# Substitutions in a nanobody against a Xanthomonas filamentous hemagglutinin domain protein

The target is a filamentous hemagglutinin N-terminal domain-containing protein from Xanthomonas.

Target sequence: MHATIHTATSPRTLPLRHCPLAVALAAALMTMPVSGLAQVAANQLPTGGSIAGGTGTINAVNGSSRTVDQTSSRMALTWSAFDIGSSATMIFNQPSASSVVLNLVQSGNPTQIYGNINANGQVFLLTATAY

Starting nanobody, numbered sequentially along the chain: QVQLQESGGGLVQPGGSLRLSCAASGTTISVSGMGWYRQAPGKERELVASISWLGSKKYAESVEGRFTISRDNVKNTLYLQMNSLKPEDTAMYYCRDLFFESWGQGTQVTVSS

Every structure here, and every gain, loss or lack of change, is a computed estimate, not a measurement.

## Phe99 to Ile

The first variant changes the nanobody's Phe99, in CDR3, to Ile. The phenylalanine forms a backbone hydrogen bond to the target's Arg74 and rests against Arg74, Met75, Ala76, Val100 and Leu102, all in strands.

The variant ranks far worse, so the starting design remains the template, the best design so far and the basis for the next variant. No reliable binding position emerges. Isoleucine is hydrophobic too, but it is shorter and branches near the backbone, and it probably cannot cover the surface that a flat ring does.

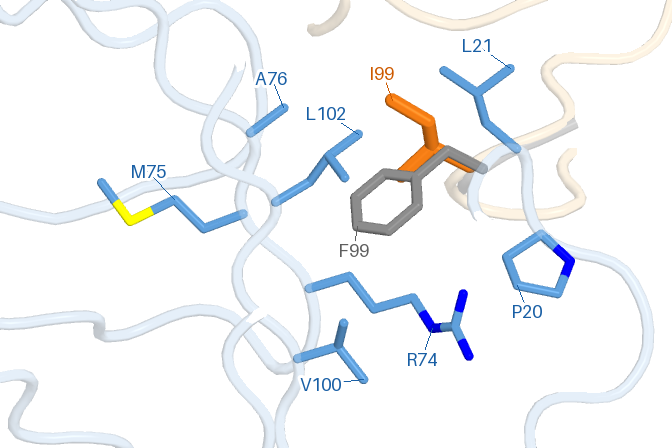
Phe99 to Ile, laid onto the earlier pose, with the old side chain gray, the new one orange and target residues, including Arg74, Val100 and Leu102, blue. The close-ups each come from a single predicted structure, whose polar contacts are dashed; the description keeps to bonds found in a majority of the models.

## Trp53 to Arg

In CDR2, the binder's Trp53 lies against the target's Leu104, Leu126 and Thr127. Here it becomes Arg.

This substitution is predicted to improve binding, and it enters the template. Arg53 keeps the leucine contacts but leaves Thr127, while the binder's Phe99 loses touch with target Ala76. Arginine's hydrocarbon stem may serve the leucines well enough while its charged tip stays in water, though the contacts alone do not explain the gain.

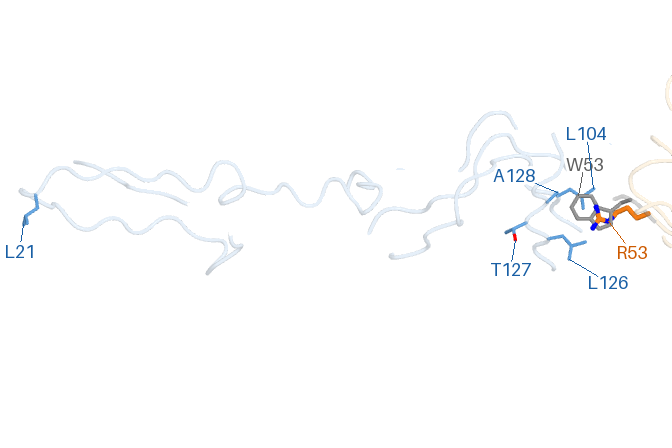
Trp53 to Arg, with the target's Leu104, Leu126 and Thr127.

## Arg53 to Leu, Phe100 to Val and Glu101 to Trp

These substitutions span CDR2 and CDR3. In the template, Arg53 touches the target's Leu104 and Leu126, Phe100 covers Gly53, Gly54, Arg74, Met75 and Ala76, and Glu101 only grazes Arg74.

The combination ranks far worse and is dropped. The model cannot place it on the target with confidence. Trading the broad ring of Phe100 for a small valine is a plausible cause, but either of the other changes could contribute.

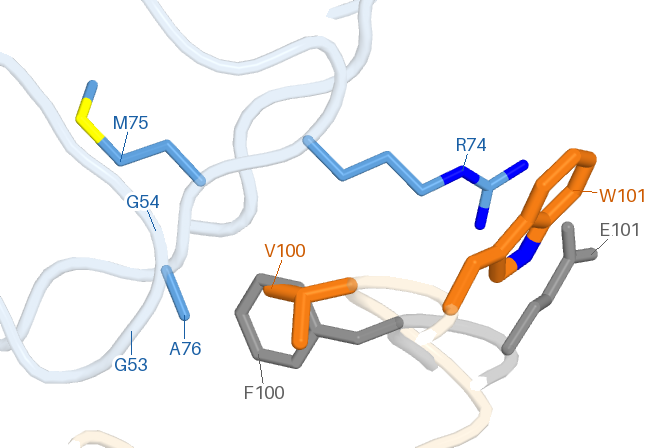
Phe100 to Val and Glu101 to Trp, near target Gly53, Gly54, Arg74, Met75 and Ala76.

## Thr28 to Asp

The binder's Thr28, in CDR1, pairs with the target's Ala52 through a hydrogen bond between their backbones. This variant puts Asp there.

The change is predicted to be harmless but no improvement, so the template keeps Thr. Asp28 makes the same bond, probably because main-chain pairing depends little on the side chain. Elsewhere, the binder's Glu101 gains a salt bridge with target Arg74, without any evident benefit overall.

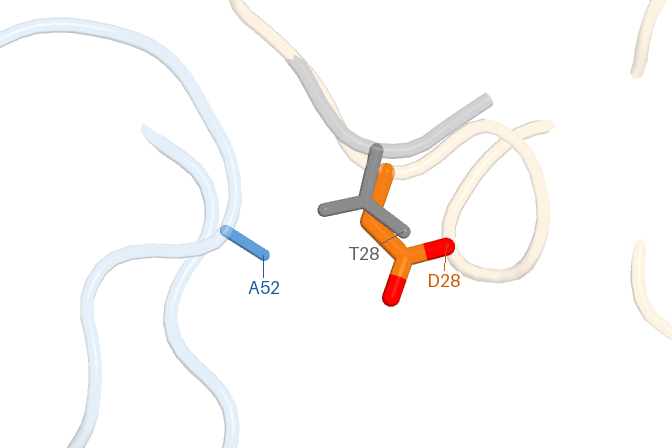
Thr28 to Asp, beside the target's Ala52.

## Leu98 to Asp

Next, the nanobody's Leu98 becomes Asp. It sits in CDR3 just before the two phenylalanines and has no lasting contact with the target.

The variant is predicted to bind more tightly and becomes the template. Asp98 has no stable contact either, but CDR1 gains some: Gly26 forms a backbone-to-backbone hydrogen bond with target Gly54, and Val31 now meets target Ala76. The effect is presumably indirect, perhaps through a change in how the binder's loops settle.

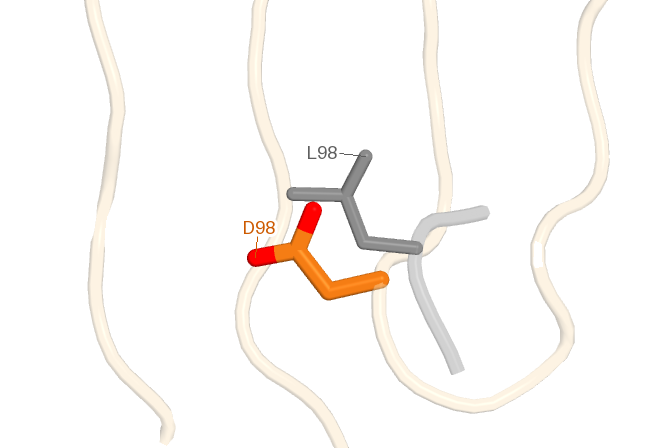
Leu98 to Asp, with no target residue near enough to be drawn.

## Val31 to Phe

The binder's Val31, in CDR1, nestles against the target's Ala76 and Leu104. It is replaced with the much larger Phe.

Binding is predicted to be greatly impaired, and Val stays. Phe31 keeps the valine's partners and also reaches target Ala52, Thr78 and Leu102. Touching more residues is not the same as fitting better: the ring probably crowds a space that suits a compact side chain.

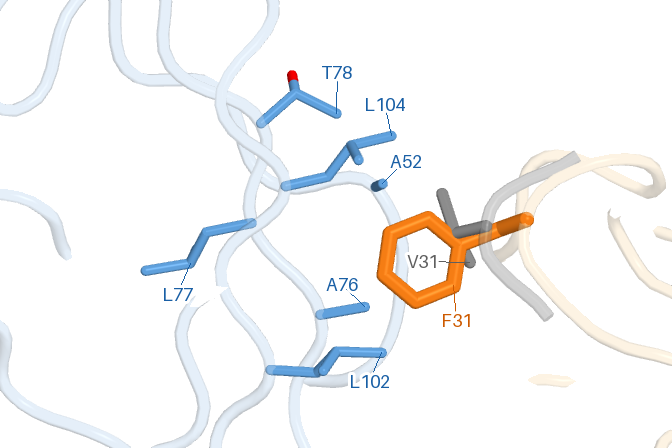
Val31 to Phe, among target Ala52, Ala76, Thr78, Leu102 and Leu104.

## Thr27 to Glu, Val31 to Trp and Glu101 to Gln

This variant alters CDR1 and CDR3. The binder's Thr27 brushes the target's Ala52 and Gly53, Val31 sits on Ala76 and Leu104, and Glu101 makes only marginal contact with Arg74.

It ranks far worse, leaving the template as it was. No dependable model of the complex is obtained. Tryptophan is even bulkier than the phenylalanine tried at position 31, so crowding is a reasonable suspicion, although its effect cannot be separated from the two changes in charge.

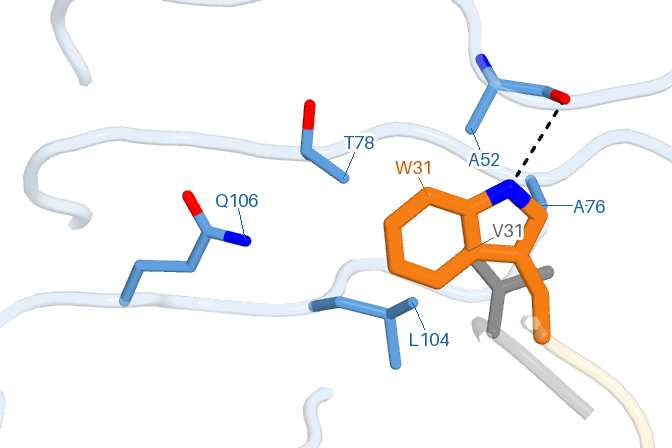
Val31 to Trp, with the target's Ala52, Ala76, Thr78 and Leu104.

## Ser52 to Thr

The nanobody's Ser52, in CDR2, makes no consistent contact with the target. Changing it to Thr adds a methyl group and preserves the hydroxyl.

The ranking is essentially unchanged, and Ser is retained. Thr52 also stays clear of the target, which probably explains why so modest a change matters little.

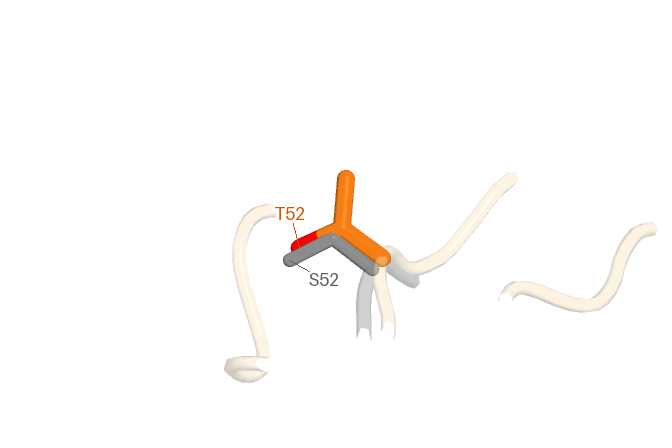
Ser52 to Thr, with no target residue within drawing range.

## Gly26 to Leu, Phe99 to Leu and Phe100 to Leu

Leucine goes into three binder positions. Gly26 in CDR1 pairs with the backbone of target Gly54. In CDR3, Phe99 hydrogen-bonds to the target's Arg74 and contacts Arg74, Met75, Val100 and Leu102, while Phe100 spreads over Gly53, Gly54 and Arg74 through Ala76.

The set is predicted to be very harmful and is discarded. The nanobody docks differently, with Leu26 against target Ala52 and Leu104, and Leu100 against Leu102. Leu99 keeps the bond to Arg74 but leans on the target's Val100 and Phe124. Losing both rings and the glycine together may remove what holds the original arrangement, though no single change can be blamed.

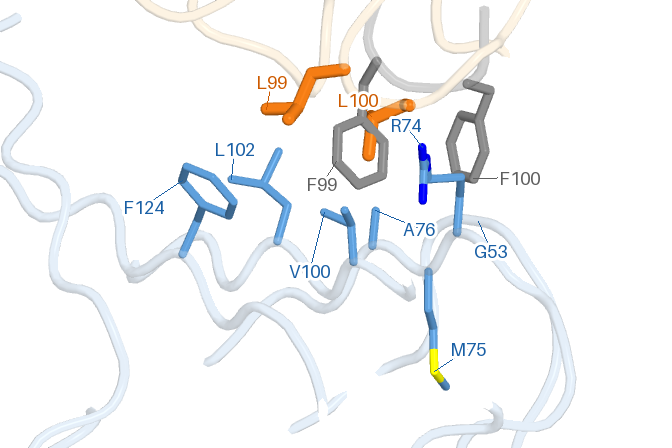
Phe99 to Leu and Phe100 to Leu, with target Arg74, Val100, Leu102 and Phe124.

## Gly26 to Ala

Here the binder's Gly26, whose backbone bonds to that of Gly54 in a target loop, is changed alone to Ala.

The variant is predicted to bind more weakly, so Gly remains. Ala26 loses that bond and only skims target Ala52, Gly53 and Gly54. A hydrogen bond from the binder's Thr28 to the backbone of Ala52 also disappears. Glycine permits close approaches and backbone angles that other residues disfavor, and even a methyl group may disturb the pairing.

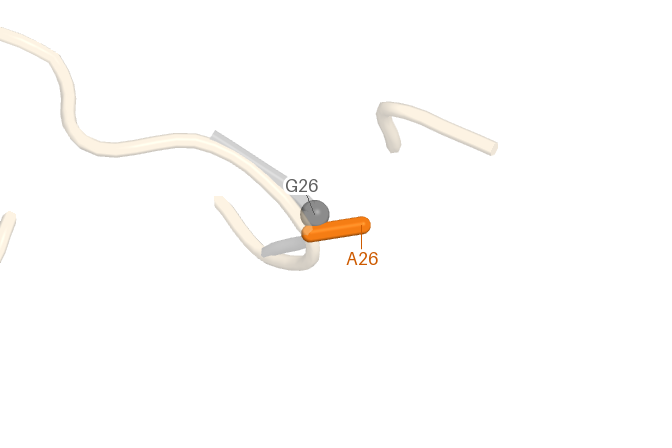
Gly26 to Ala, with the old binder laid onto the new pose and no target residue close enough to be drawn.

## Phe99 to Trp

The binder's Phe99 now becomes a larger aromatic, Trp. The template's residue has its backbone hydrogen bond to target Arg74 and lies on Arg74, Met75, Val100 and Leu102.

This ranks worse and is not adopted. Trp99 keeps the bond, adds one to the backbone of target Met75, and contacts Val100, Val101, Leu102 and Phe124. However, it no longer presses against Arg74 and Met75, and the binder's Val31 loses target Ala76. Taken with the isoleucine result, this suggests a site that suits phenylalanine's particular size and shape.

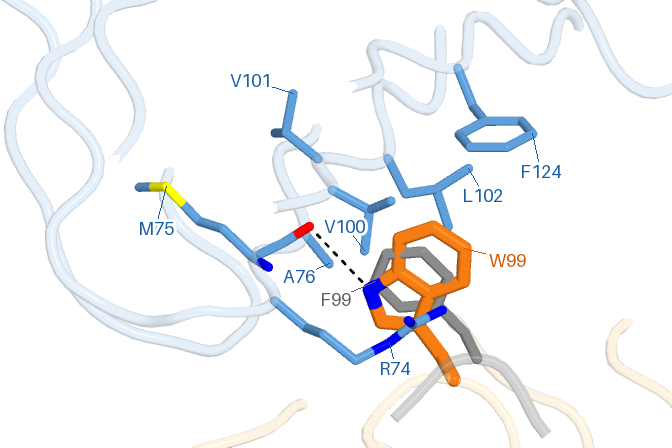
Phe99 to Trp, among the target's Arg74, Met75, Val100, Val101, Leu102 and Phe124.

## Thr28 to Asn

In the current template, the binder's Thr28 pairs backbone to backbone with target Ala52 and makes a further hydrogen bond to that residue's backbone. This variant substitutes Asn.

The predicted effect is neutral, and the template is unchanged. Asn28 preserves the main-chain pairing but loses the additional bond, which therefore seems dispensable.

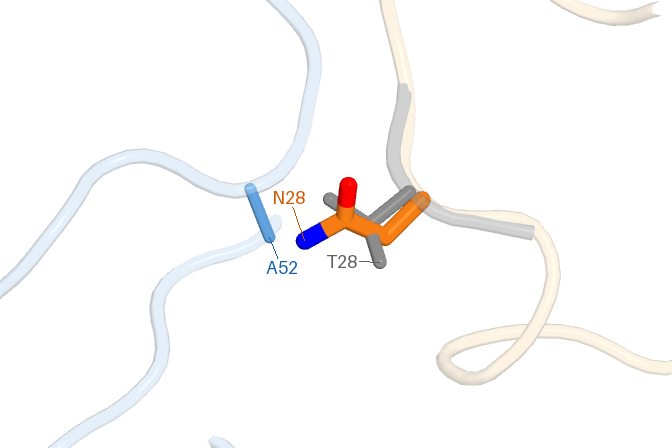
Thr28 to Asn, next to target Ala52.

## Thr27 to Ile, Thr28 to Phe and Arg53 to Met

Three polar binder residues become hydrophobic. In CDR1, Thr27 lightly touches the target's Ala52 and Gly53, and Thr28 hydrogen-bonds to Ala52. In CDR2, Arg53 rests on Leu104 and Leu126.

Together they are predicted to impair binding severely, and none is kept. Ile27 remains peripheral, Phe28 keeps the backbone pairing and leans on Ala52, and Met53 contacts target Leu102 and Leu126. Meanwhile, the binder's Gly26 loses its bond to Gly54, Val31 leaves Leu104, and Phe100 leaves Ala76. These scattered losses suggest that the loops sit less well, but the responsible substitution is unknown.

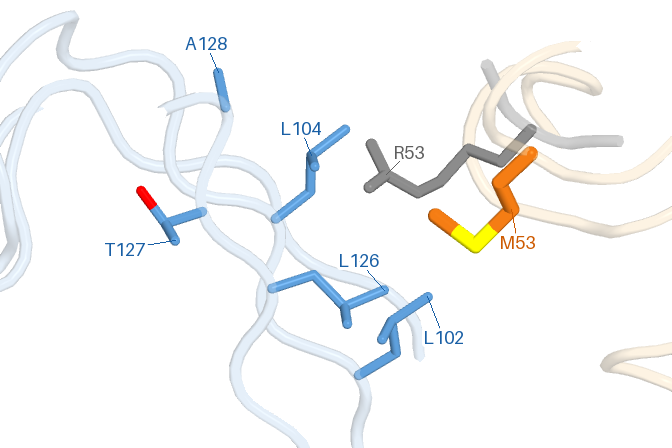
Arg53 to Met, with the target's Leu102, Leu104 and Leu126.

## Phe99 to His, Phe100 to Ile and Glu101 to Arg

These substitutions are consecutive in CDR3. Between them, Phe99 and Phe100 cover the target's Gly53, Gly54, Arg74 through Ala76, Val100 and Leu102, while Glu101 sits at the fringe of Arg74.

The variant ranks far worse and is set aside. Its position on the target cannot be modelled reliably. Histidine is smaller and more polar than phenylalanine, isoleucine lacks a ring, and Arg101 could repel target Arg74. Any of these might contribute.

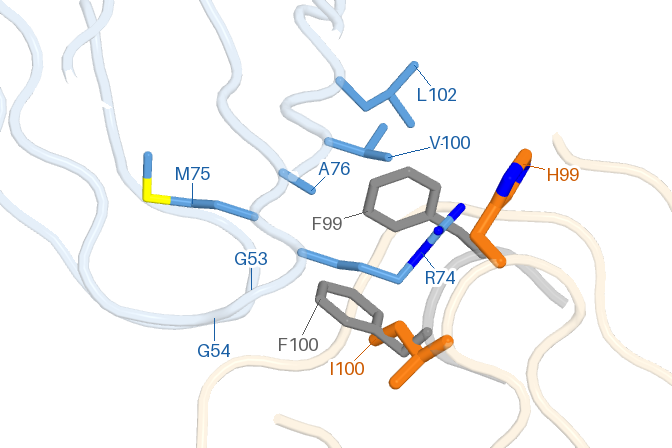
Phe99 to His and Phe100 to Ile, laid onto the earlier pose near target Gly53, Gly54, Arg74, Val100 and Leu102.

## Thr28 to Asp, Ile29 to Val and Lys57 to Thr

The binder's Thr28, hydrogen-bonded to target Ala52, again becomes Asp. It is joined by changes to Ile29 in CDR1 and Lys57 in CDR2, neither of which has a persistent target contact.

The combination is predicted to be helpful and is carried forward. Asp28 keeps the backbone pairing, gives up threonine's additional bond and settles against Ala52. Val29 and Thr57 stay away from the target. Asp28 alone was neutral on an earlier template, so the gain may come from the other changes or from their combination; the contacts do not resolve it.

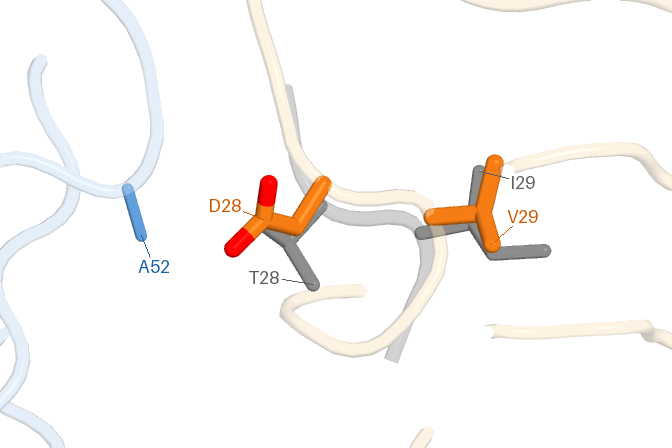
Thr28 to Asp and Ile29 to Val, near the target's Ala52.

## The resulting design

The best design carries Thr28 to Asp, Ile29 to Val, Trp53 to Arg, Lys57 to Thr and Leu98 to Asp. It ranks far better than the starting nanobody, and its interface is predicted with confidence.

Final sequence: QVQLQESGGGLVQPGGSLRLSCAASGTDVSVSGMGWYRQAPGKERELVASISRLGSTKYAESVEGRFTISRDNVKNTLYLQMNSLKPEDTAMYYCRDDFFESWGQGTQVTVSS

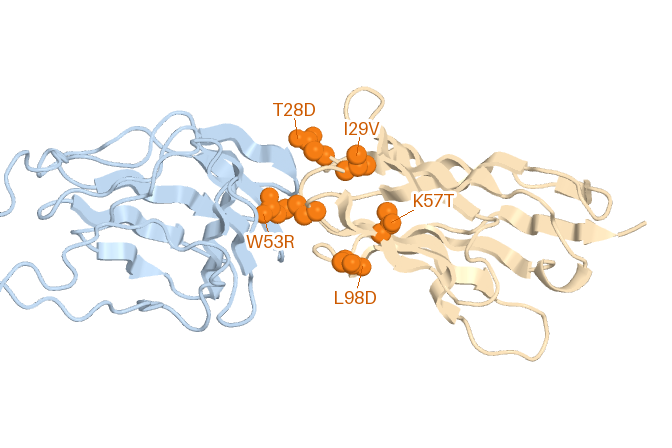
The final complex, with the target pale blue, the binder pale orange and side chains that differ from the start as orange spheres.

## What this target wants from a binder

The predictions favor two phenylalanines in CDR3. Phe99 lies on the target's Arg74, Met75, Val100 and Leu102 and makes a backbone hydrogen bond to Arg74. Phe100 covers Gly53, Gly54 and Arg74 through Ala76. The case is firmer for Phe99, since Phe100 was only replaced alongside other residues.

In CDR1, they favor backbone pairing and compact side chains: Gly26 opposite target Gly54, Thr, Asn or Asp at position 28 opposite Ala52, and Val31 against Ala76 and Leu104. In CDR2, Arg is preferred to Trp at position 53, where it finally rests on target Leu104. Positions outside the contact surface matter too, as the preference for Asp at binder position 98 shows.

The models argue against replacing either phenylalanine, adding a side chain at position 26 or putting a large ring at position 31. On this target, extra bulk and extra contacts do not by themselves bring tighter predicted binding.